# Shaping a minibinder against BolA-like protein 3

A protein surface that mixes a helix with a strand poses an awkward chemical problem. Its hydrocarbon needs covering, but any charge or backbone group covered along the way loses its water and needs a new partner. Here that surface belongs to BolA-like protein 3 from Platyhelminthes, and the binder has 82 residues. All structures and outcomes come from a predictive model, and real binding may differ.

Target sequence: MFMPVFGKKPCNIALFARLLATVGETRLTKILAKTFVKARLIEVSDVSGGCGAMYKIRIESEDFGGMSVLSQHRAVKEALKSEIKDMHGLTISTKY

Starting binder: GNIILILIDENGNERERSLDDVIDEILEEYKSEYSEEELEELRESIRKMLISKGYSDGKKVDEDELYAFIDTYILFPAFKKN

Structure prediction before any mutation:
């Protein structure tokens, strides 16, 4: 019987290498890239030690043209609405 | 006491708004998602959080950024963390 190779890790796992993305970071980045097709920058950082509980998200995109910052953040939240339910914290930064 | 912020709009114009009025304006969009008791708890949580981050009488802040910050904070209310 096989087990997923260590899929559950303690929240205080040592800092990930700066060059490695978590599964959660990759998943959220793919969702955002599909939504914000004109994005110049999408950065997703798990700030909960790899547990997927807390994220910082930064998006710079022409898709935000003519939008208030509030509207930009709401668009990000709408794109991630099914993912947010599993989070405990989120910080969003957007730029047109 | 009342905390009066100086909000800077997209055109650089300044206007005074009470901290509580800003919070209530944003919570208006969530009145269908929360009970009155939950809204009051959320209002107090937001107020305490803003004060702890240095929002004080006369502070100048970008209006859109303040509204967006509060709108995201609402996603994780304390009364759902039990």
């Amino acid at each position: 019987m096989f087990m997923p190779v260590f899929g559950k890790k303690p929240c205080n796992i040592a800092l990930f290498a700066r060059l490695l993305a978590t599964v959660g970071e990759t998943r959220l980045t793919k969702i955002l890239a599909k939504t914000f097709v004109k994005a110049r920058l999408i950065e997703v950082s798990d700030v909960s030690g790899g547990c997927g509980a807390m994220y910082k998200i930064r998006i710079e995109s022409e898709d935000f043209g003519g939008m208030s910052v509030l509207s930009q953040h709401r668009a990000v939240k709408e794109a991630l609405k099914s993912e947010i339910k599993d989070m405990h914290g989120l910080t969003i930064s957007t730029k047109y | 006491g009342n905390i009066i912020l100086i909000l800077i709009d997209e055109n650089g114009n300044e206007r005074e708004r009470s901290l509580d009025d800003v919070i209530d304006e944003i919570l208006e969009e969530y009145k269908s998602e929360y009970s009155e008791e939950e809204l009051e708890e959320l209002r107090e949580s937001i107020r305490k959080m803003l004060i702890s981050k240095g929002y004080s009488d006369g502070k100048k802040v970008d209006e859109d950024e303040l509204y967006a910050f509060i709108d995201t904070y609402i996603l994780f209310p304390a009364f759902k963390k039990n």

Each mutant is compared with the parent sequence, the best design so far. Replacements are always in the binder.

## Binder helices 1 and 3

Q: The starting binder has no reliable placement on the target, so no contacts can be assigned. What does Y30P+Y67K+F76M do, replacing aromatics in helix 1, helix 3 and a loop?

A: The predicted effect is negative, and the placement stays uncertain. Losing aromatic surface or putting proline in a helix could each contribute.

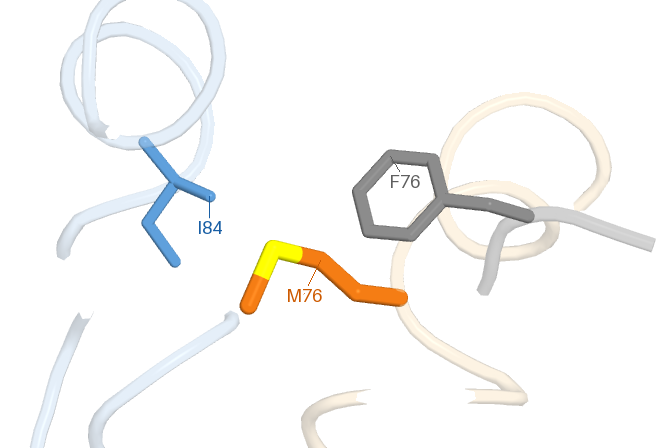
F76M near target Ile84, with the old binder laid onto the new pose; in close-ups, old side chains are gray, new ones orange and target residues blue. These views use one predicted model apiece and draw its polar contacts as dashes; the text counts only contacts that most of the models share.

Q: What about E65L, exchanging an acid for a hydrophobic residue in helix 3?

A: The prediction is essentially unchanged. There is still no dependable pose to interpret, and Glu65 stays.

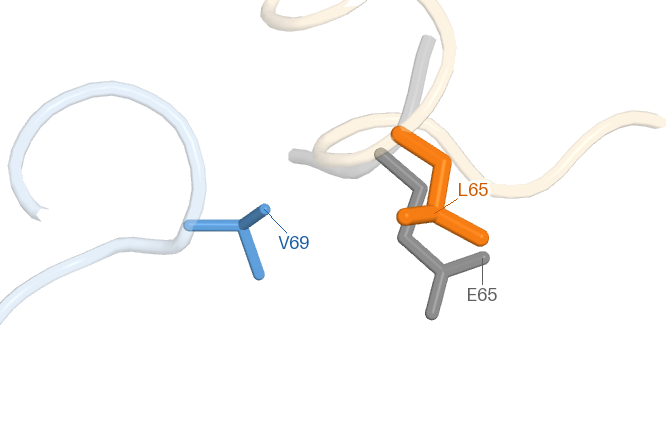
E65L beside target Val69.

Q: And V22L+A68N+T72K, spread over helices 1 and 3?

A: This mutant comes out behind in the prediction. It too lacks a settled pose, so contacts offer no explanation.

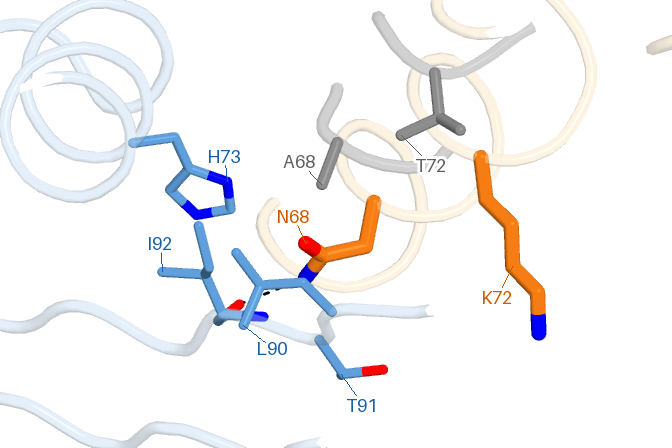
A68N+T72K with target His73, Leu90, Thr91 and Ile92, the old binder laid onto the new pose.

Q: D64N turns an acid in helix 3 into an amide of similar size. How much can that matter?

A: The predicted gain is large, and this becomes the parent sequence. A well-defined pose appears, with Asn64 hydrogen bonding to target His73 and Thr94, including the latter's backbone, and resting against Ser93. An amide can donate hydrogen bonds as well as accept them, and costs less to bury than a charge, which probably suits this junction of helix and strand.

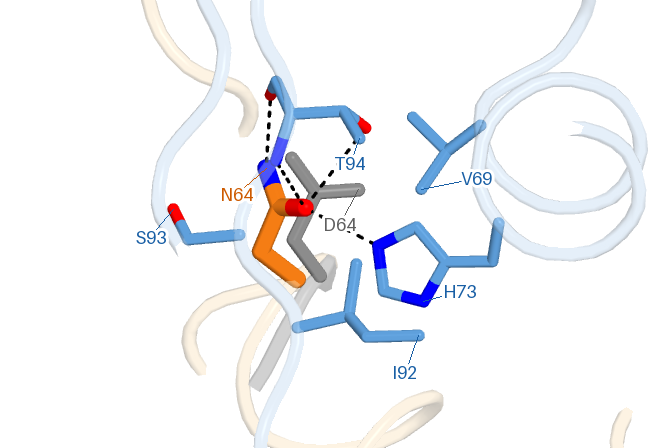
D64N with target Val69, His73, Ile92, Ser93 and Thr94, the old binder laid onto the new pose.

Q: Binder Glu29, in helix 1, lies against target Arg74 and forms a salt bridge with Lys77. What follows from E29P?

A: The mutant is predicted to bind far worse, and the pose becomes uncertain. Proline removes the charge and can distort a helix; either might be responsible.

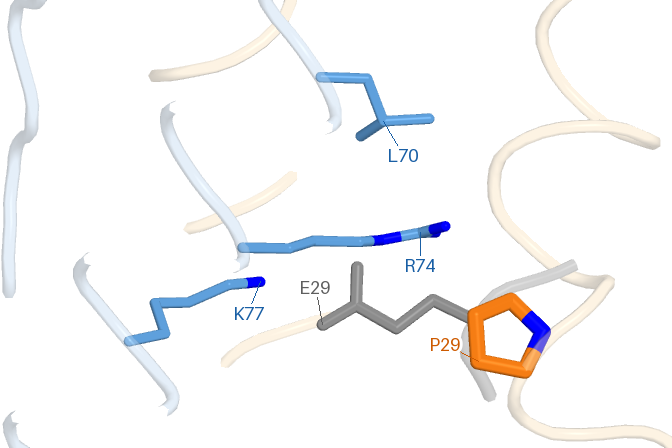
E29P with target Leu70, Arg74 and Lys77.

Q: Binder Lys48, in helix 2, has no lasting target contact, Asn64 links target His73 and Thr94, and Thr72 hydrogen bonds to the backbone of target Leu90. How does K48I+N64E+T72D fare?

A: It brings a large predicted loss. The binder shifts: Glu64 meets target Val69, Asp72 turns to His73 and Lys77, and Ile48 makes no steady contact. Binder Glu29 loses its salt bridge to Lys77. The new acids may fit poorly along the strand, though no single replacement can be blamed.

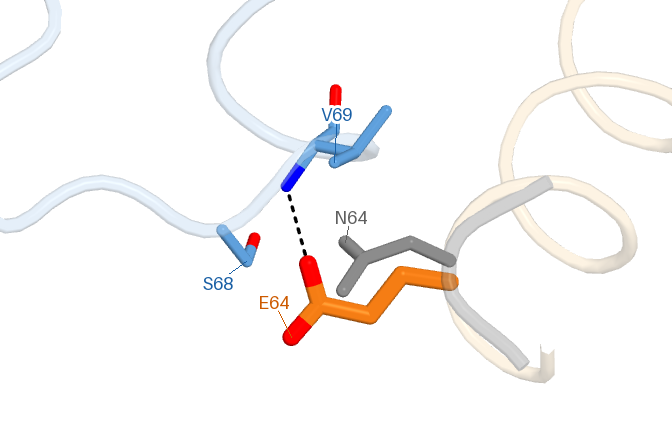
N64E with target Ser68 and Val69, the old binder laid onto the new pose.

## The loop after helix 3

Q: Binder Ala78 has no persistent contact with the target. Does A78S make a difference?

A: Yes, it comes out ahead in the prediction and joins the parent sequence. Ser78 makes no steady contact either, so the contacts leave this gain unexplained.

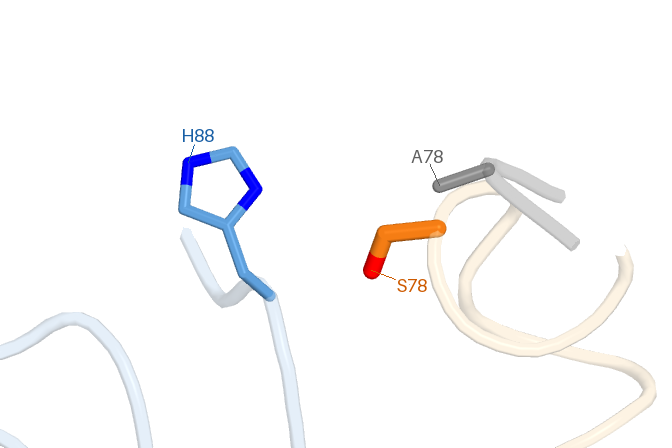
A78S near target His88.

Q: Its neighbor Phe79 also lacks a steady contact. What does adding a hydroxyl through F79Y do?

A: The predicted effect is neutral. Tyr79 only grazes target His88, apparently too lightly to matter, and Phe79 stays.

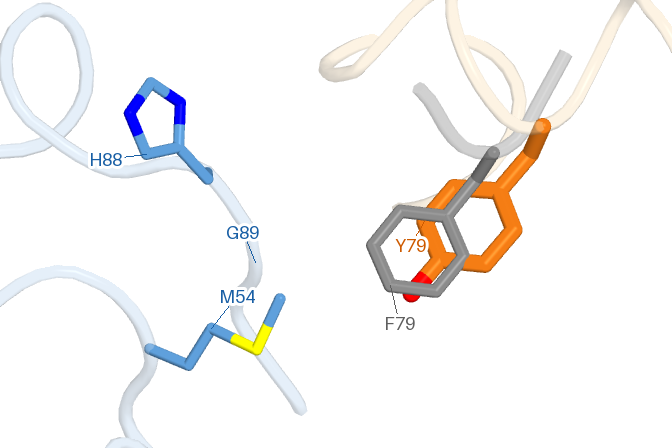
F79Y with target Met54, His88 and Gly89.

## Along the target's strand and helix

Q: Binder Ala68 just brushes target His73, Thr91 and Ile92. What happens with A68N alone?

A: The mutant is predicted to bind worse. Asn68 presses against Thr91 and Ile92 and hydrogen bonds to the Ile92 backbone. Meanwhile, binder Asn64 trades packing on Ser93 and Thr94 for His73, and binder Glu10 loses a hydrogen bond to target Tyr96. The local gain may be outweighed by these changes elsewhere.

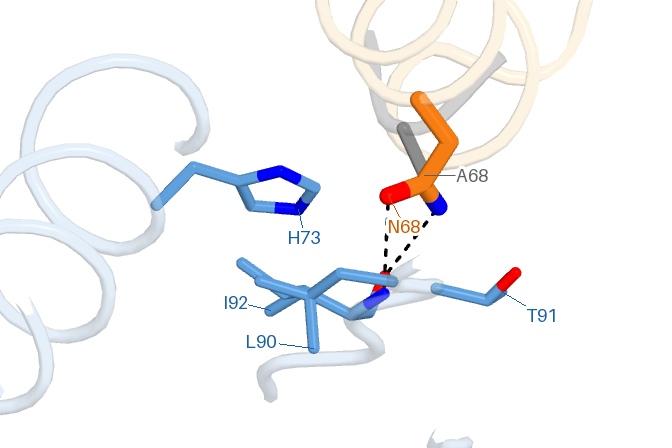
A68N with target His73, Leu90, Thr91 and Ile92.

Q: Binder Glu25 touches target Leu70 and makes a backbone hydrogen bond with Arg74, Glu29 pairs with Arg74 and Lys77, and Glu63 rests on Val69. What comes of E25F+E29D+E63Q?

A: The predicted effect is strongly negative, and no reliable pose remains. Removing two acids and shortening a third plausibly weakens the match to the basic target helix, but their separate roles are unknown.

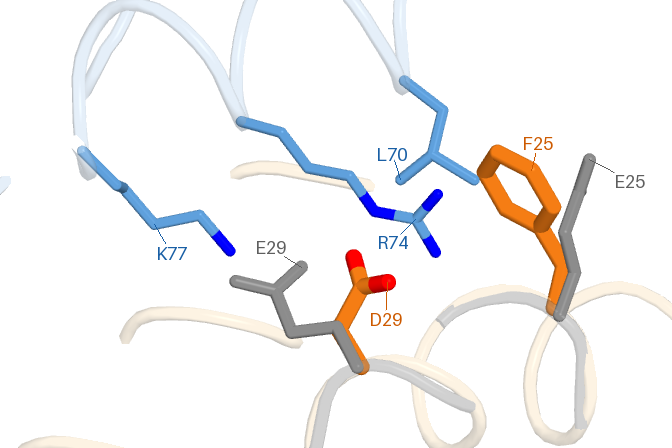
E25F+E29D with target Leu70, Arg74 and Lys77, the mutant laid onto the parent's pose.

Q: Binder Glu10, in a loop, touches target Lys95 and Tyr96 and bonds to the Tyr96 backbone. Ala68 still skims the target, and Thr72 bonds to the Leu90 backbone. What of E10S+A68N+T72N?

A: This is a predicted gain, and all three enter the parent sequence. Ser10 hydrogen bonds to the target's Thr94 backbone and touches Lys95, Asn68 bonds to the Ile92 backbone, and Asn72 preserves the Leu90 bond. Binder Ile26 gains packing on Leu70, while Asn64 gives up some contact with Thr94. Since A68N alone was a predicted loss, the benefit presumably depends on one or both companions, perhaps through a better fit along the strand.

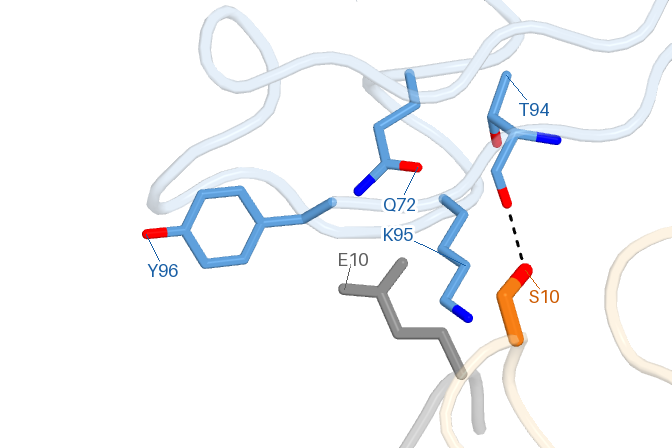
E10S with target Gln72, Thr94, Lys95 and Tyr96.

Q: Binder Asn64 now hydrogen bonds to target His73 and the Thr94 backbone, and lies against His73 and Ser93. How does N64W compare?

A: It falls far behind in the prediction. Trp64 spreads over target Val69, His73, Ile92, Ser93 and Thr94, but makes neither hydrogen bond. Binder Ser10 and Ile26 also lose their contacts. The ring probably crowds a spot that suits a small amide.

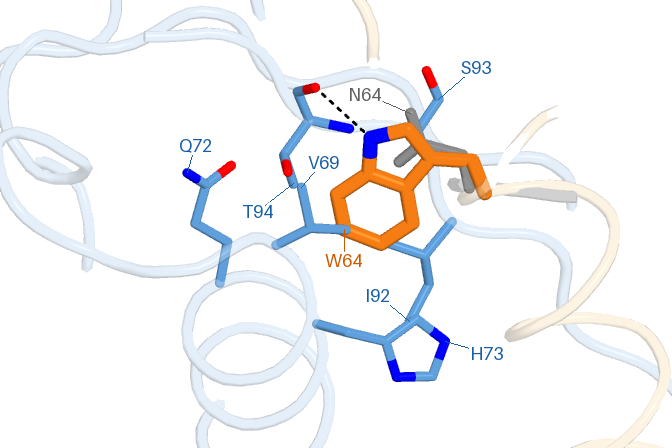
N64W with target Val69, Gln72, His73, Ile92, Ser93 and Thr94.

Q: Binder Ile26 rests on target Leu70, loop residue Asp57 has no steady contact, and Asn68 touches Thr91 and Ile92, bonding to the latter's backbone. What does I26V+D57E+N68S change?

A: Predicted binding stays level, and the parent sequence stands. Val26 scarcely reaches Leu70, and Glu57 remains uninvolved. Ser68 keeps the backbone bond and the Thr91 contact, while Asn64 regains a hydrogen bond to Thr94. These small differences may balance.

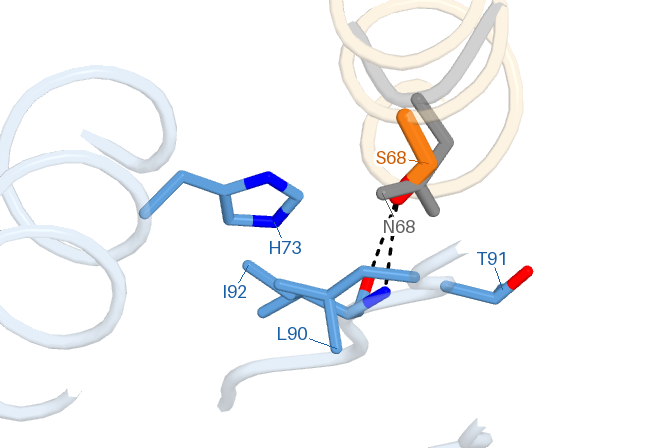
N68S with target His73, Leu90, Thr91 and Ile92.

Q: What if binder Ile26, lying on target Leu70, is trimmed further by I26A?

A: The prediction hardly moves, and Ile26 stays. Ala26 only skims target Leu70 and Arg74, suggesting that the isoleucine's packing contributes little.

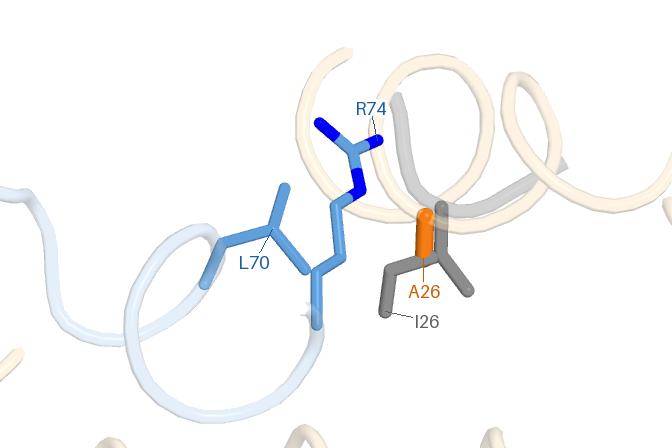
I26A with target Leu70 and Arg74.

Q: N68Y puts a ring where binder Asn68 meets target Thr91 and the Ile92 backbone. What is the result?

A: It ties with the parent sequence in the prediction and is not adopted. Tyr68 packs against Thr91 and Ile92 without the backbone bond, and Asn64 again bonds to Thr94. There seems to be room for a ring here.

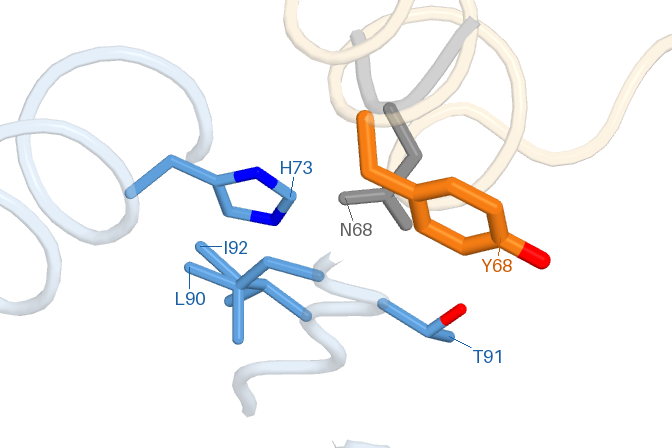
N68Y with target His73, Leu90, Thr91 and Ile92.

Q: And N68R, with a long, positive side chain replacing the same strand contacts?

A: The predicted loss is large. Arg68 touches only target Thr91. Tyrosine was tolerated, so bulk or the missing bond alone seems an unlikely cause; positive charge near the target's basic helix may be the difficulty.

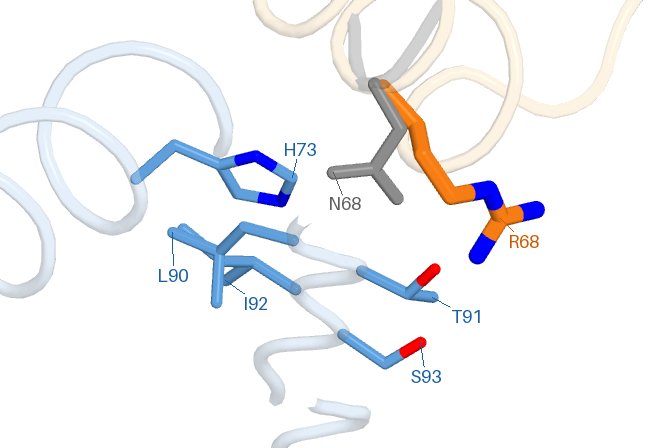
N68R with target His73, Leu90, Thr91, Ile92 and Ser93.

## The whole interface

The best design carries E10S+D64N+A68N+T72N+A78S. It has a confidently modelled interface and is predicted to bind far better than the start.

Final binder: GNIILILIDSNGNERERSLDDVIDEILEEYKSEYSEEELEELRESIRKMLISKGYSDGKKVDENELYNFIDNYILFPSFKKN

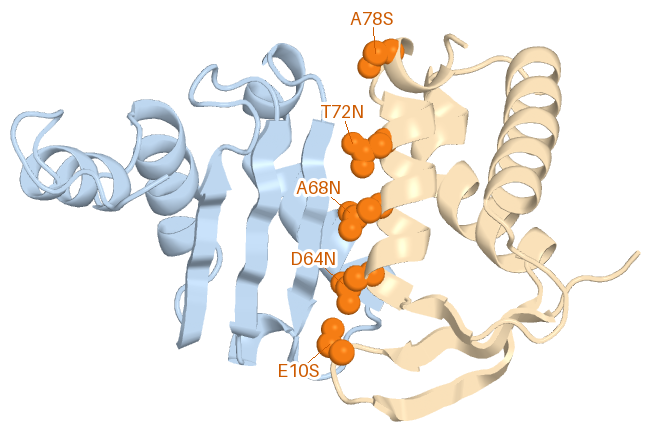
The final complex, with the target pale blue, the binder pale orange and side chains that differ from the start as orange spheres.

Along the target's strand, the predictions favor neutral polar side chains. Binder Asn64 has the clearest support, linking target His73 to the Thr94 backbone. Ser10, Asn68 and Asn72 add backbone hydrogen bonds, though they are favored only as a group. Position 68 also accommodates tyrosine, and serine in combination with other replacements.

On the target's helix, the model pairs binder Glu29 with Arg74 and Lys77, and Asp71 with Lys77, to which Tyr30 also hydrogen bonds. Binder Glu25, Glu63 and Tyr67 cover the Val69 and Leu70 patch, while position 26 can be small. Binder Phe76 lies across target Ile84 and Met87 through Leu90. These aromatics were never tested singly, and Ser78 is favored for no visible reason.

The predictions argue against an acid or tryptophan at binder position 64, arginine at 68, proline at 29, and altering the glutamates at 25, 29 and 63 together.